# Refining a minibinder against a DUF2922 protein

The target is a DUF2922 domain-containing protein from Candidatus Avacidaminococcus intestinavium, or possibly one domain of it.

Target sequence: MSKVLELVFKDAKGKTKSFNINDPRDTVTKAEAETAMKSIITANVFNTTNGDLTDISEARVRTTVVEPLA

Starting minibinder, 78 residues: MLSEEERRRRYRELKKLALRLIYYDGKLSGDIEVNFNVDDPDFEENAKKLARIAIELLRGFADEVDEELIEEIEKEIQ

Computed backbone of the complex, before any changes:
């Protein structure tokens, strides 16, 4: 089982871009994630192929389970 | 004021620092590229901001972090 915290932004062209943290704490809240995402947008030091990050789209945790076949 | 050669050297050093944090041990990833313009008068401060954001994300959200690496980088971006 693996978990990835996905911080999904919109860029200047309205496309989604993500910044991911592998193996996040189990206690991460939406409020914490969105606060960090606003700071990332304000700092404006990340660049994408479509320009700067402009908005939050979503903060989510993706969980993946891989079960071997018997 | 720094000479152009010194500015480019500092840019490369700071970019390497930020990339060490972003890609170290696979903890951070994504579709976002790091792109600093060395001719930007704020290039050094922008590289330091990137490193501080990477540290904030690791400390804030990762289950475990390499505190020795983080502290090493914090001293370098003073």
């Amino acid at each position: 089982m693996s978990k990835v915290l996905e911080l999904v932004f919109k860029d200047a062209k309205g496309k989604t871009k993500s910044f991911n943290i592998n193996d996040p704490r189990d206690t991460v809240t939406k409020a914490e994630a969105e606060t960090a995402m606003k700071s990332i947008i304000t700092a404006n030091v990340f660049n994408t192929t479509n320009g700067d990050l402009t908005d939050i789209s979503e903060a989510r945790v993706r969980t993946t389970v891989v079960e071997p076949l018997a | 004021m720094l000479s152009e050669e010194e500015r480019r050297r500092r840019y490369r050093e700071l970019k390497k620092l930020a990339l060490r944090l972003i890609y170290y041990d696979g903890k951070l990833s994504g579709d976002i590229e790091v792109n600093f313009n060395v001719d930007d008068p704020d290039f050094e401060e922008n590289a330091k901001k990137l490193a501080r954001i990477a540290i904030e994300l690791l400390r804030g959200f990762a289950d475990e972090v390499d505190e020795e690496l983080i502290e090493e980088i914090e001293k370098e971006i003073q």

The site includes a target strand running from Lys17 to Asn22, the loop after it, a helix bearing Ala36 and Ile40, and another loop around Val45 and Phe46. The binder's long loop between helices 1 and 2 forms backbone hydrogen bonds along this surface, with its Leu28 and Ile32 resting on target Phe19. Helix 2 adds a row of hydrophobic side chains ending in binder Phe61.

Each round makes substitutions in the template, meaning the best design so far. All structures and changes in binding are computed predictions, unconfirmed by measurement.

## The target's strand and neighboring hydrophobic patches

Round 1, I22V+L28I, is level with the template by the score and is not kept. In the binder's loop, Leu28 lies against target Phe19 and Ile21, whereas Ile28 only grazes Asn20. In helix 1, Val22 loses the faint contact Ile22 has with target Phe19 and Phe46, and binder Glu33 loses its backbone bond to target Asn47. The contacts do not explain why these losses are tolerated.

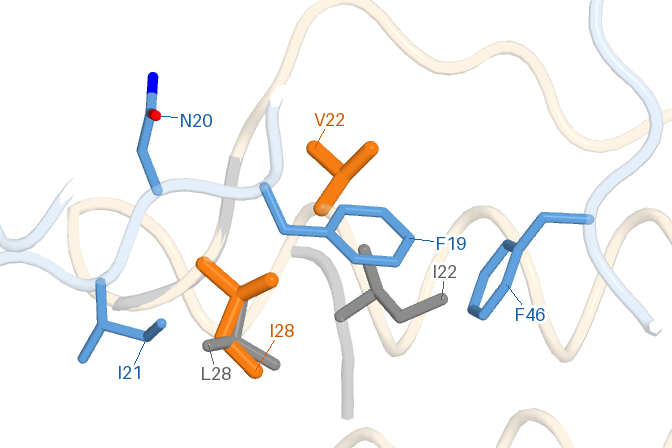
L28I and I22V beside target Phe19, Asn20, Ile21 and Phe46, with old side chains in gray, new ones in orange and target residues in blue. Throughout, dashed lines are the polar contacts of just the one model drawn; a bond that most other predictions lack is treated as absent in the text.

Round 2, F36S+F61H, is predicted to destabilize the complex and is dropped. Binder Phe61 fills a patch formed by target Leu5, Val28, Glu32, Ala33 and Ala36, while loop residue Phe36 just brushes target Val45. The variant cannot be placed reliably, so its contacts are unknown. Trading hydrophobic rings for polar groups may be the cause, but neither substitution is isolated.

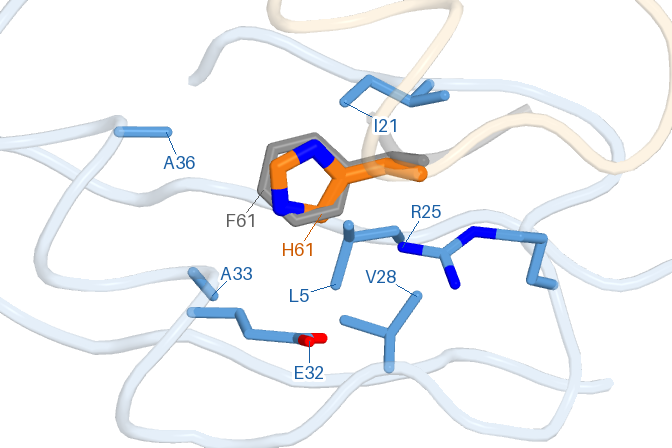
F61H with target Leu5, Val28, Glu32, Ala33 and Ala36.

Round 3, K27Q+E33S+F61V, leaves predicted stability about the same, so the template stands. Binder Val61 gives up the target helix but touches Leu5, Ile21 and Val28. In the binder's loop, Gln27 loses lysine's salt bridge to target Asp23 and moves its backbone bond from Asn22 to Asn20, while Ser33 keeps the backbone bond to target Asn47. A smaller hydrophobic residue at position 61 is thus tolerable, at least in this company.

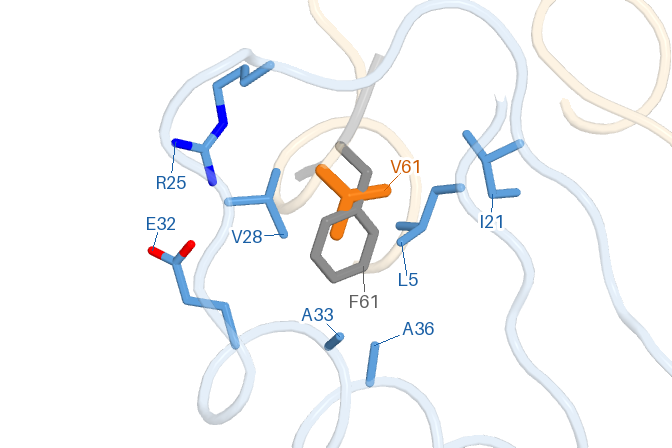
F61V with target Leu5, Ile21, Val28 and Ala36.

Round 4, D25A, is predicted to stabilize the complex and becomes the template. At the end of binder helix 1, Asp25 has no lasting contact, but Ala25 forms a backbone hydrogen bond with target Asn22. The neighboring bonds shift: binder Gly26 and Lys27 release Asn22, Lys27 pairs with target Asn20 and loses its salt bridge, and binder Ser29 pairs with target Ser18. A carboxylate is costly to shield from water, so removing it may let this stretch settle against the strand.

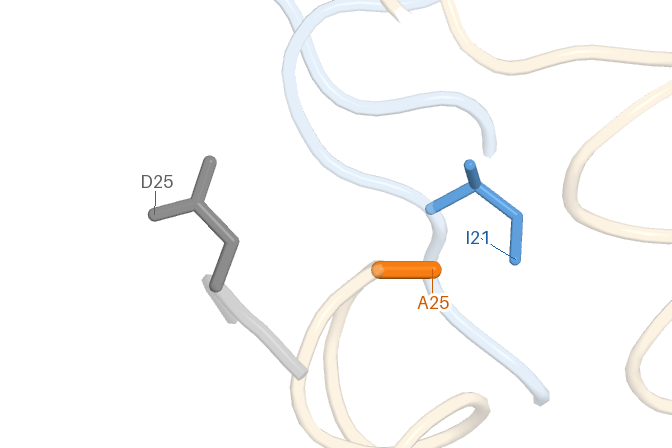
D25A near target Ile21, with the old binder laid onto the new pose.

## The loops flanking the site

Round 5, E33D+N35Q+I53V, is far inferior by the score and is discarded. In the current template, loop residue Asn35 hydrogen-bonds to the backbone of target Asn44 and Phe46 and lies against Val45 and Phe46. The longer Gln35 retains only its backbone bond to Val45 and leans on target Asn47. Binder Asp33 keeps its backbone bond, and Val53 in helix 2 still meets target Ile40, so position 35 is a plausible but unproven cause.

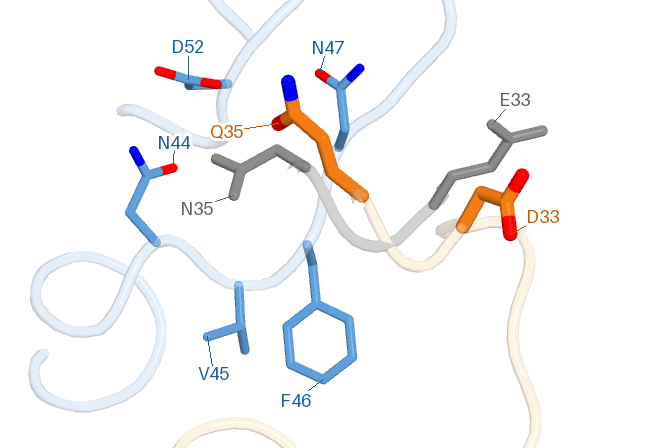
N35Q and E33D with target Asn44, Val45, Phe46, Asn47 and Asp52.

Round 6, R7K+K27G+D63K, is superior by the score, and all three substitutions enter the template. Just past binder helix 2, Asp63 makes a backbone bond with target Asp23, bringing like charges together. Lys63 keeps that bond and adds packing and a salt bridge. Binder Gly27 preserves the bond to target Asn20, now joined by binder Gly26, while position 7 in helix 1 stays out of contact. The charge reversal is an appealing explanation, though it is not tested alone.

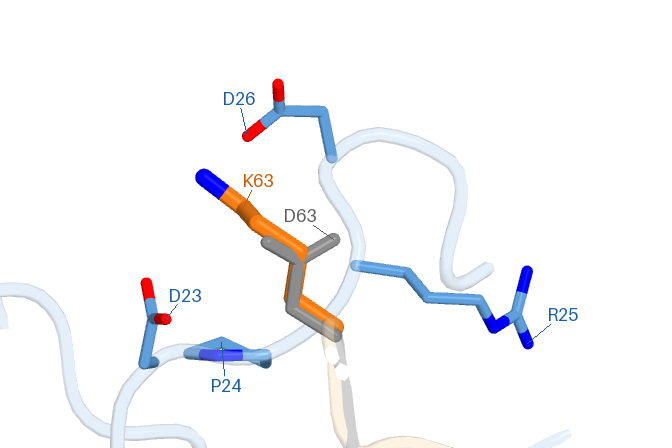
D63K with target Asp23, Pro24, Arg25 and Asp26.

## Along the strand

Round 7, I22V+L28S+E56G, is predicted to destabilize the complex and is set aside. Binder Val22 again falls out of contact, and Ser28 still meets target Phe19 but offers less nonpolar surface than leucine. Gly56 removes a helix 2 contact with target Ala36, and glycine also tends to loosen helices. Any of these could contribute.

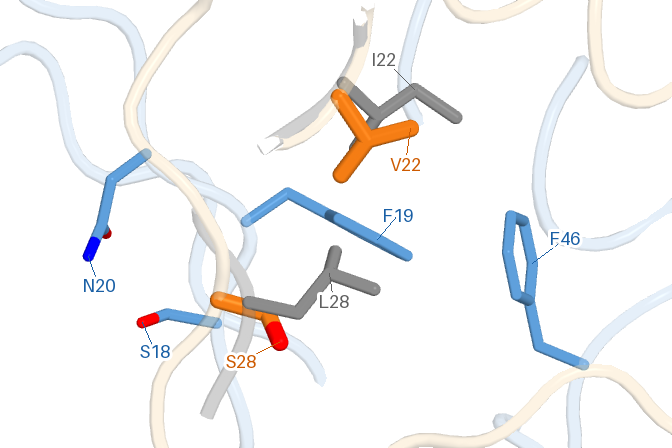
L28S and I22V with target Ser18, Phe19, Asn20 and Phe46.

Round 8, S29D, makes no clear difference to the score and is not adopted. Serine and aspartate at this binder loop position both bond to the backbone of target Ser18, while the packing moves from target Lys17 to Ser18. The backbone may matter more here than the side chain.

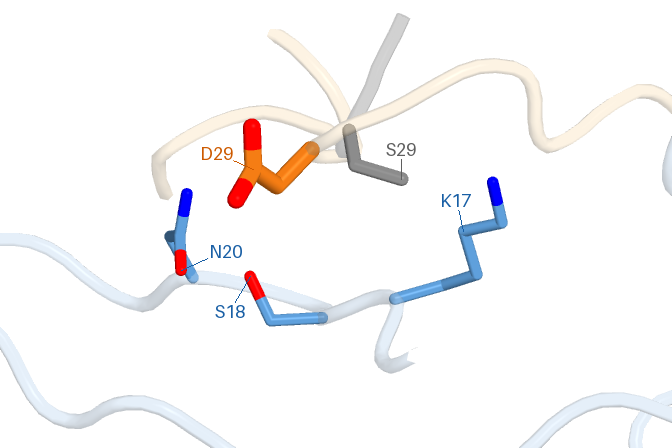
S29D with target Lys17, Ser18 and Asn20.

Round 9, Y24L, is predicted to be neutral, and the template keeps its tyrosine. Either residue at this helix 1 position only skims target Asn22, so there is probably little to gain or lose.

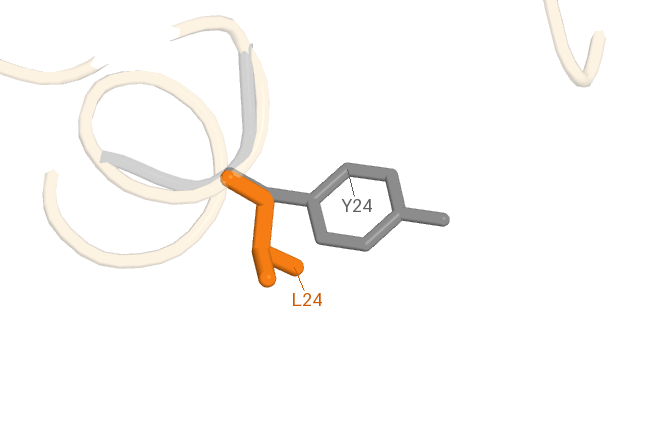
Y24L, with no target residue close enough to be drawn.

## The patch around target Leu5 and Val28

Round 10, F61I+A62Q, is inferior by the score and is dropped. Binder Ile61 touches target Leu5, Ile21 and Pro24 but no longer reaches Val28 or the helix. Next to it, Gln62 turns alanine's glancing contacts into packing with target Ile21 and a bond to the Asn22 backbone, while binder Lys63 loses its salt bridge. Since valine at 61 is tolerated in round 3, smaller size alone is a doubtful explanation, and the rearranged loop may share the blame.

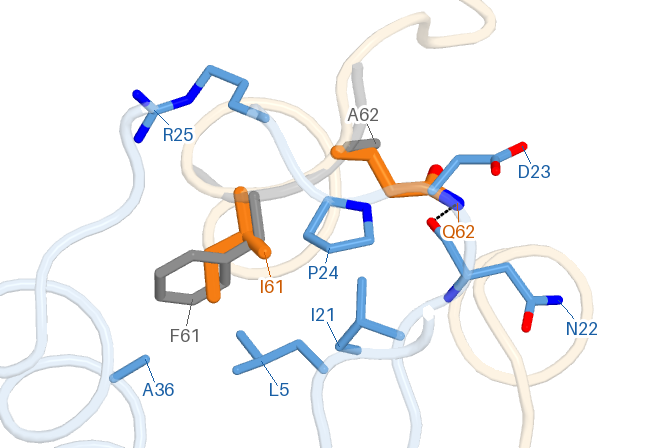
F61I and A62Q with target Leu5, Ile21, Asn22, Asp23 and Pro24.

Round 11, F61W, is predicted to destabilize the complex severely, so Phe61 stays. Tryptophan meets the same target residues as phenylalanine, but its neighbors shift. Binder Glu56 leaves target Ala36, and the backbone hydrogen bonding to target Arg25 passes from binder Gly60 to Arg59 and Ala62. This isolated substitution suggests that the larger ring crowds the patch and displaces the end of helix 2.

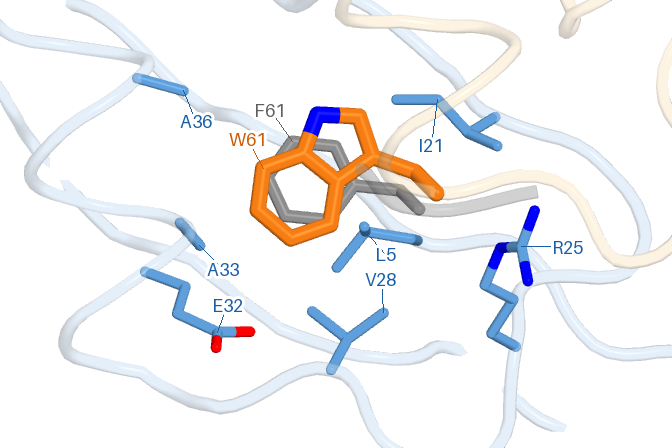
F61W with target Leu5, Ile21, Arg25, Val28 and Ala36.

## The target's helix and the loops around it

Round 12, N35K+E56M, is predicted to stabilize the complex, and the pair is carried forward. Binder Lys35 keeps the backbone bond to target Val45, extends its packing along Asn44 to Asn47, hydrogen-bonds to Asn44 and gains a salt bridge with Asp52. In helix 2, Met56 covers target Ser39 and Ile40 as well as the Ala36 that glutamate touches. A long cationic chain near an acid and a flexible nonpolar chain on the helix both make chemical sense, but their shares cannot be separated.

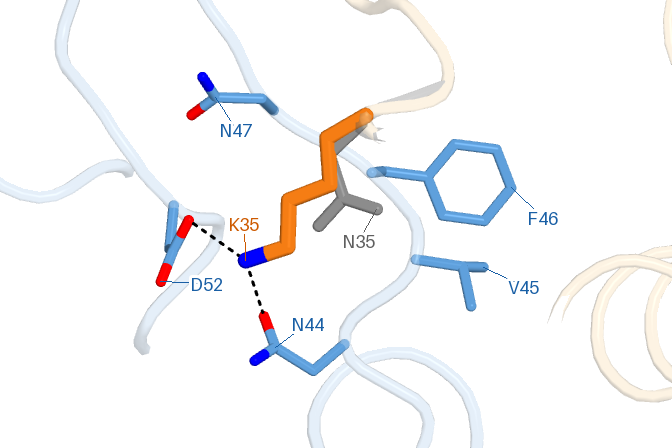
N35K with target Asn44, Val45, Phe46, Asn47 and Asp52.

Round 13, Y24P+A25N+G60R, is greatly inferior by the score and is rejected. The substituted residues keep their contacts with target Asn22 and Arg25, yet binder Gly26 loses its bond to target Asn20, and binder Ser29 and Met56 lose some packing. Proline may distort helix 1, asparagine may restore unwanted polarity, or the end of helix 2 may need glycine's flexibility.

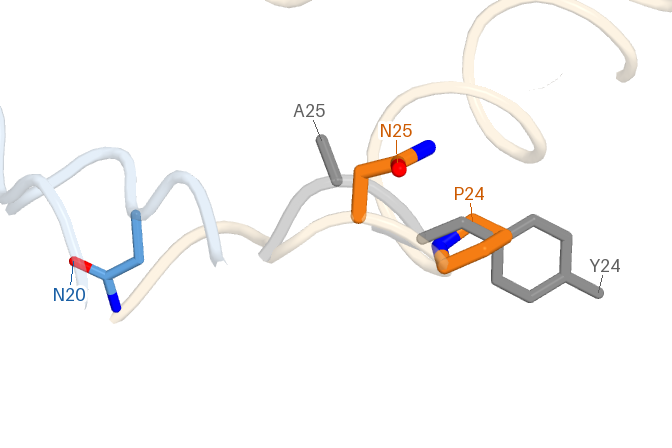
A25N and Y24P near target Asn20.

Round 14, L50V+G60K, brings a large predicted destabilization and is not kept. Within helix 2, Val50 still meets target Phe46 and adds Val45, and Lys60 keeps the backbone bond to target Arg25. Some packing on target Lys17 and Ala43 disappears elsewhere, but the contacts hardly explain so large a drop. As in round 13, Gly60 is replaced, which casts suspicion on that change without isolating it.

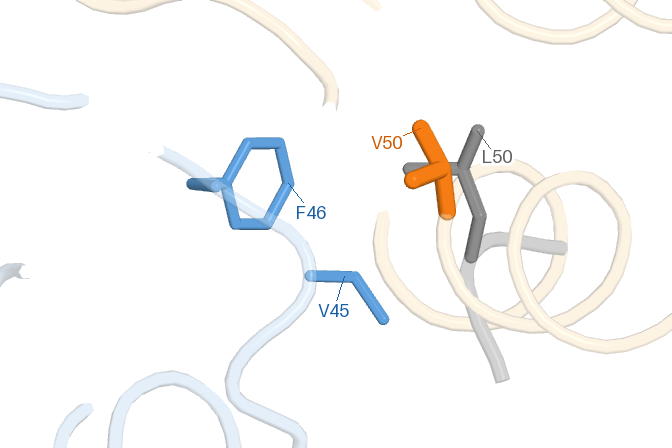
L50V with target Val45 and Phe46.

Round 15, E33K+K49R+F61Y, is far inferior by the score, leaving the template unchanged. Binder Tyr61 gains a hydrogen bond to the backbone of target Glu32 but loses contact with Ala33. Arg49 in helix 2 keeps target Val45 and loses Ala43, while binder Lys33 preserves its backbone bond. The added hydroxyl may sit poorly in a snug, mostly nonpolar patch, though the other substitutions could matter too.

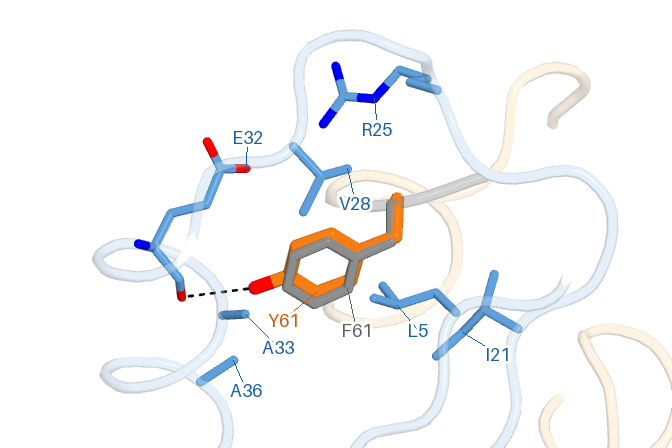
F61Y with target Leu5, Val28, Glu32, Ala33 and Ala36.

## The two ends of the strand

Round 16, D31L+E33S+F36Y, is predicted to destabilize the complex strongly and is discarded. In the binder's loop, Asp31 forms a salt bridge with target Lys17 and hydrogen bonds with Thr49. Leucine can do neither and merely rests on Thr49. Binder Ser33 and Tyr36 keep the previous contacts with target Asn47 and Val45, making the lost polar network the leading suspect.

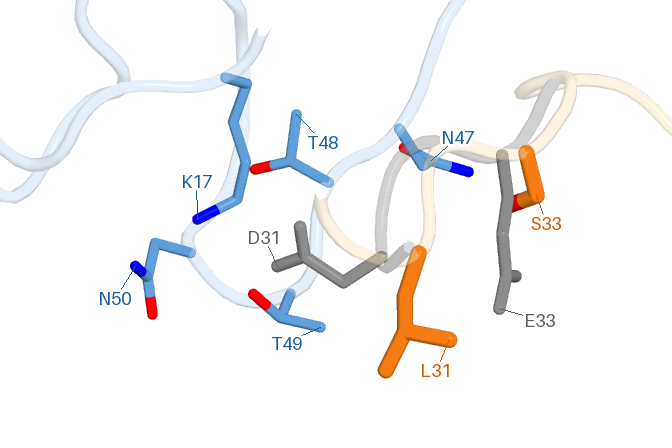
D31L and E33S with target Lys17, Asn47, Thr48 and Thr49.

Round 17, I32A+F61H+K63R, is inferior by a wide margin in the score and is dropped. Binder Ile32 nestles against target Lys17, Phe19 and Phe46, whereas Ala32 only brushes Asn47 and Thr48. Binder His61 loses the target helix. Its neighbor Arg63 keeps the salt bridge to target Asp23 and adds one to Asp26, but this apparently cannot offset the missing hydrophobic packing.

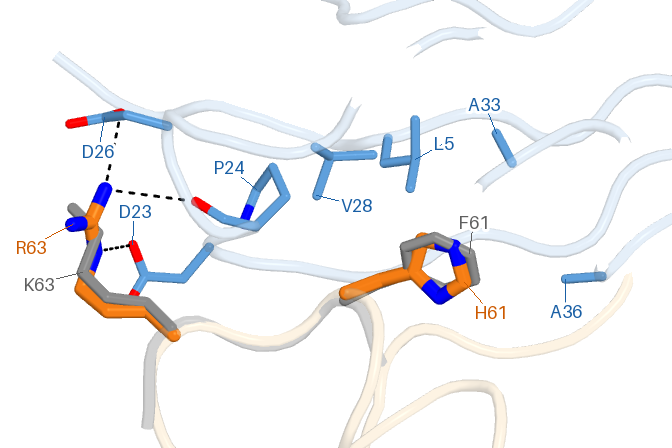
F61H and K63R with target Leu5, Asp23, Pro24, Asp26 and Val28.

Round 18, S29D on the current template, ties by the score and is not retained. Binder Ser29 now packs against target Lys17 and has additional hydrogen bonds to Ser18. Asp29 keeps only the backbone pairing, which suggests that those extras contribute little overall.

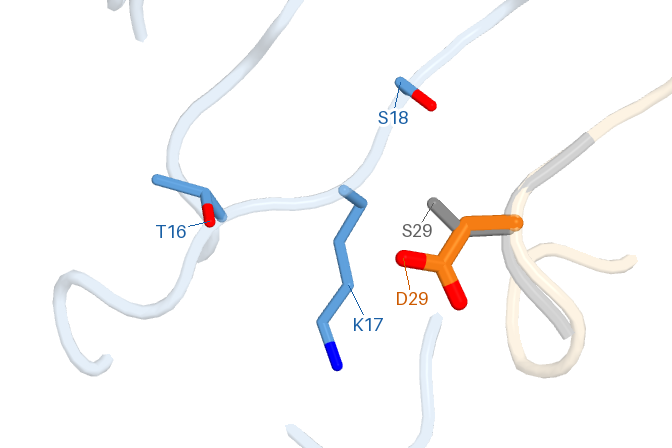
S29D with target Thr16, Lys17 and Ser18.

Round 19, S29D+L58V, leaves predicted stability essentially unchanged, and the template stands. Binder Asp29 again pairs with the backbone of target Ser18, although binder Gly26 loses its bond to target Asn20. Neither leucine nor valine at position 58 in helix 2 makes a lasting target contact.

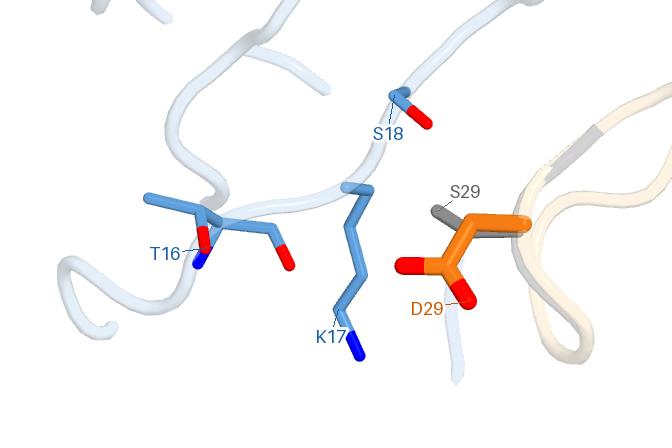
S29D beside target Thr16, Lys17 and Ser18.

## The interface as a whole

The best design is the template from round 12, carrying R7K+D25A+K27G+N35K+E56M+D63K. It is far superior to the starting design by the score, and its interface is predicted with confidence.

Final sequence: MLSEEEKRRRYRELKKLALRLIYYAGGLSGDIEVKFNVDDPDFEENAKKLARIAIMLLRGFAKEVDEELIEEIEKEIQ

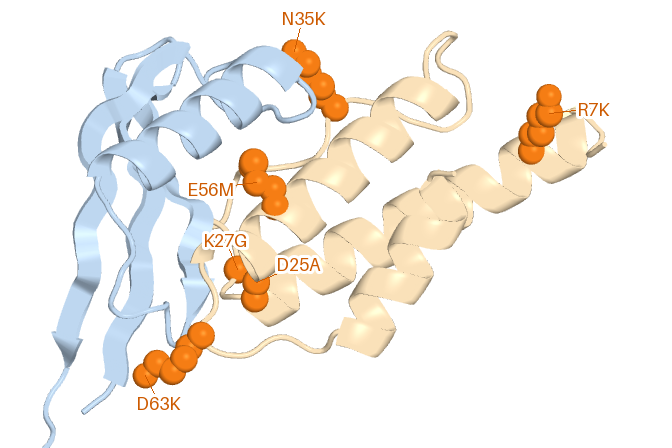
The whole final complex, with the target in pale blue, the binder in pale orange and side chains that differ from the start as orange spheres.

The predictions favor a binder whose backbone pairs with target Ser18, Asn20 and Asn22, and with the loops at Asp23, Arg25, Val45 and Asn47. Alanine is preferred to aspartate at binder position 25, the only gain traced to a single substitution. Binder positions 24, 29 and 58 tolerate leucine, aspartate and valine, respectively.

For packing, they favor hydrophobic side chains at binder positions 28, 32, 50 and 53, covering target Phe19, Phe46 and Ile40, with binder Met56 against the target helix and Phe61 in the patch around target Leu5 and Val28. At the edges, they favor complementary charges: binder Asp31 for target Lys17, binder Lys35 for target Asp52, and binder Lys63 for target Asp23. Most of these preferences rest on combined substitutions.

The clearest thing to avoid is tryptophan at binder position 61. With less certainty, the predictions also disfavor polar rings there, proline at 24, glutamine at 35, a nonpolar residue at 31, small residues at 28, 32 or 56, and long basic side chains in place of Gly60.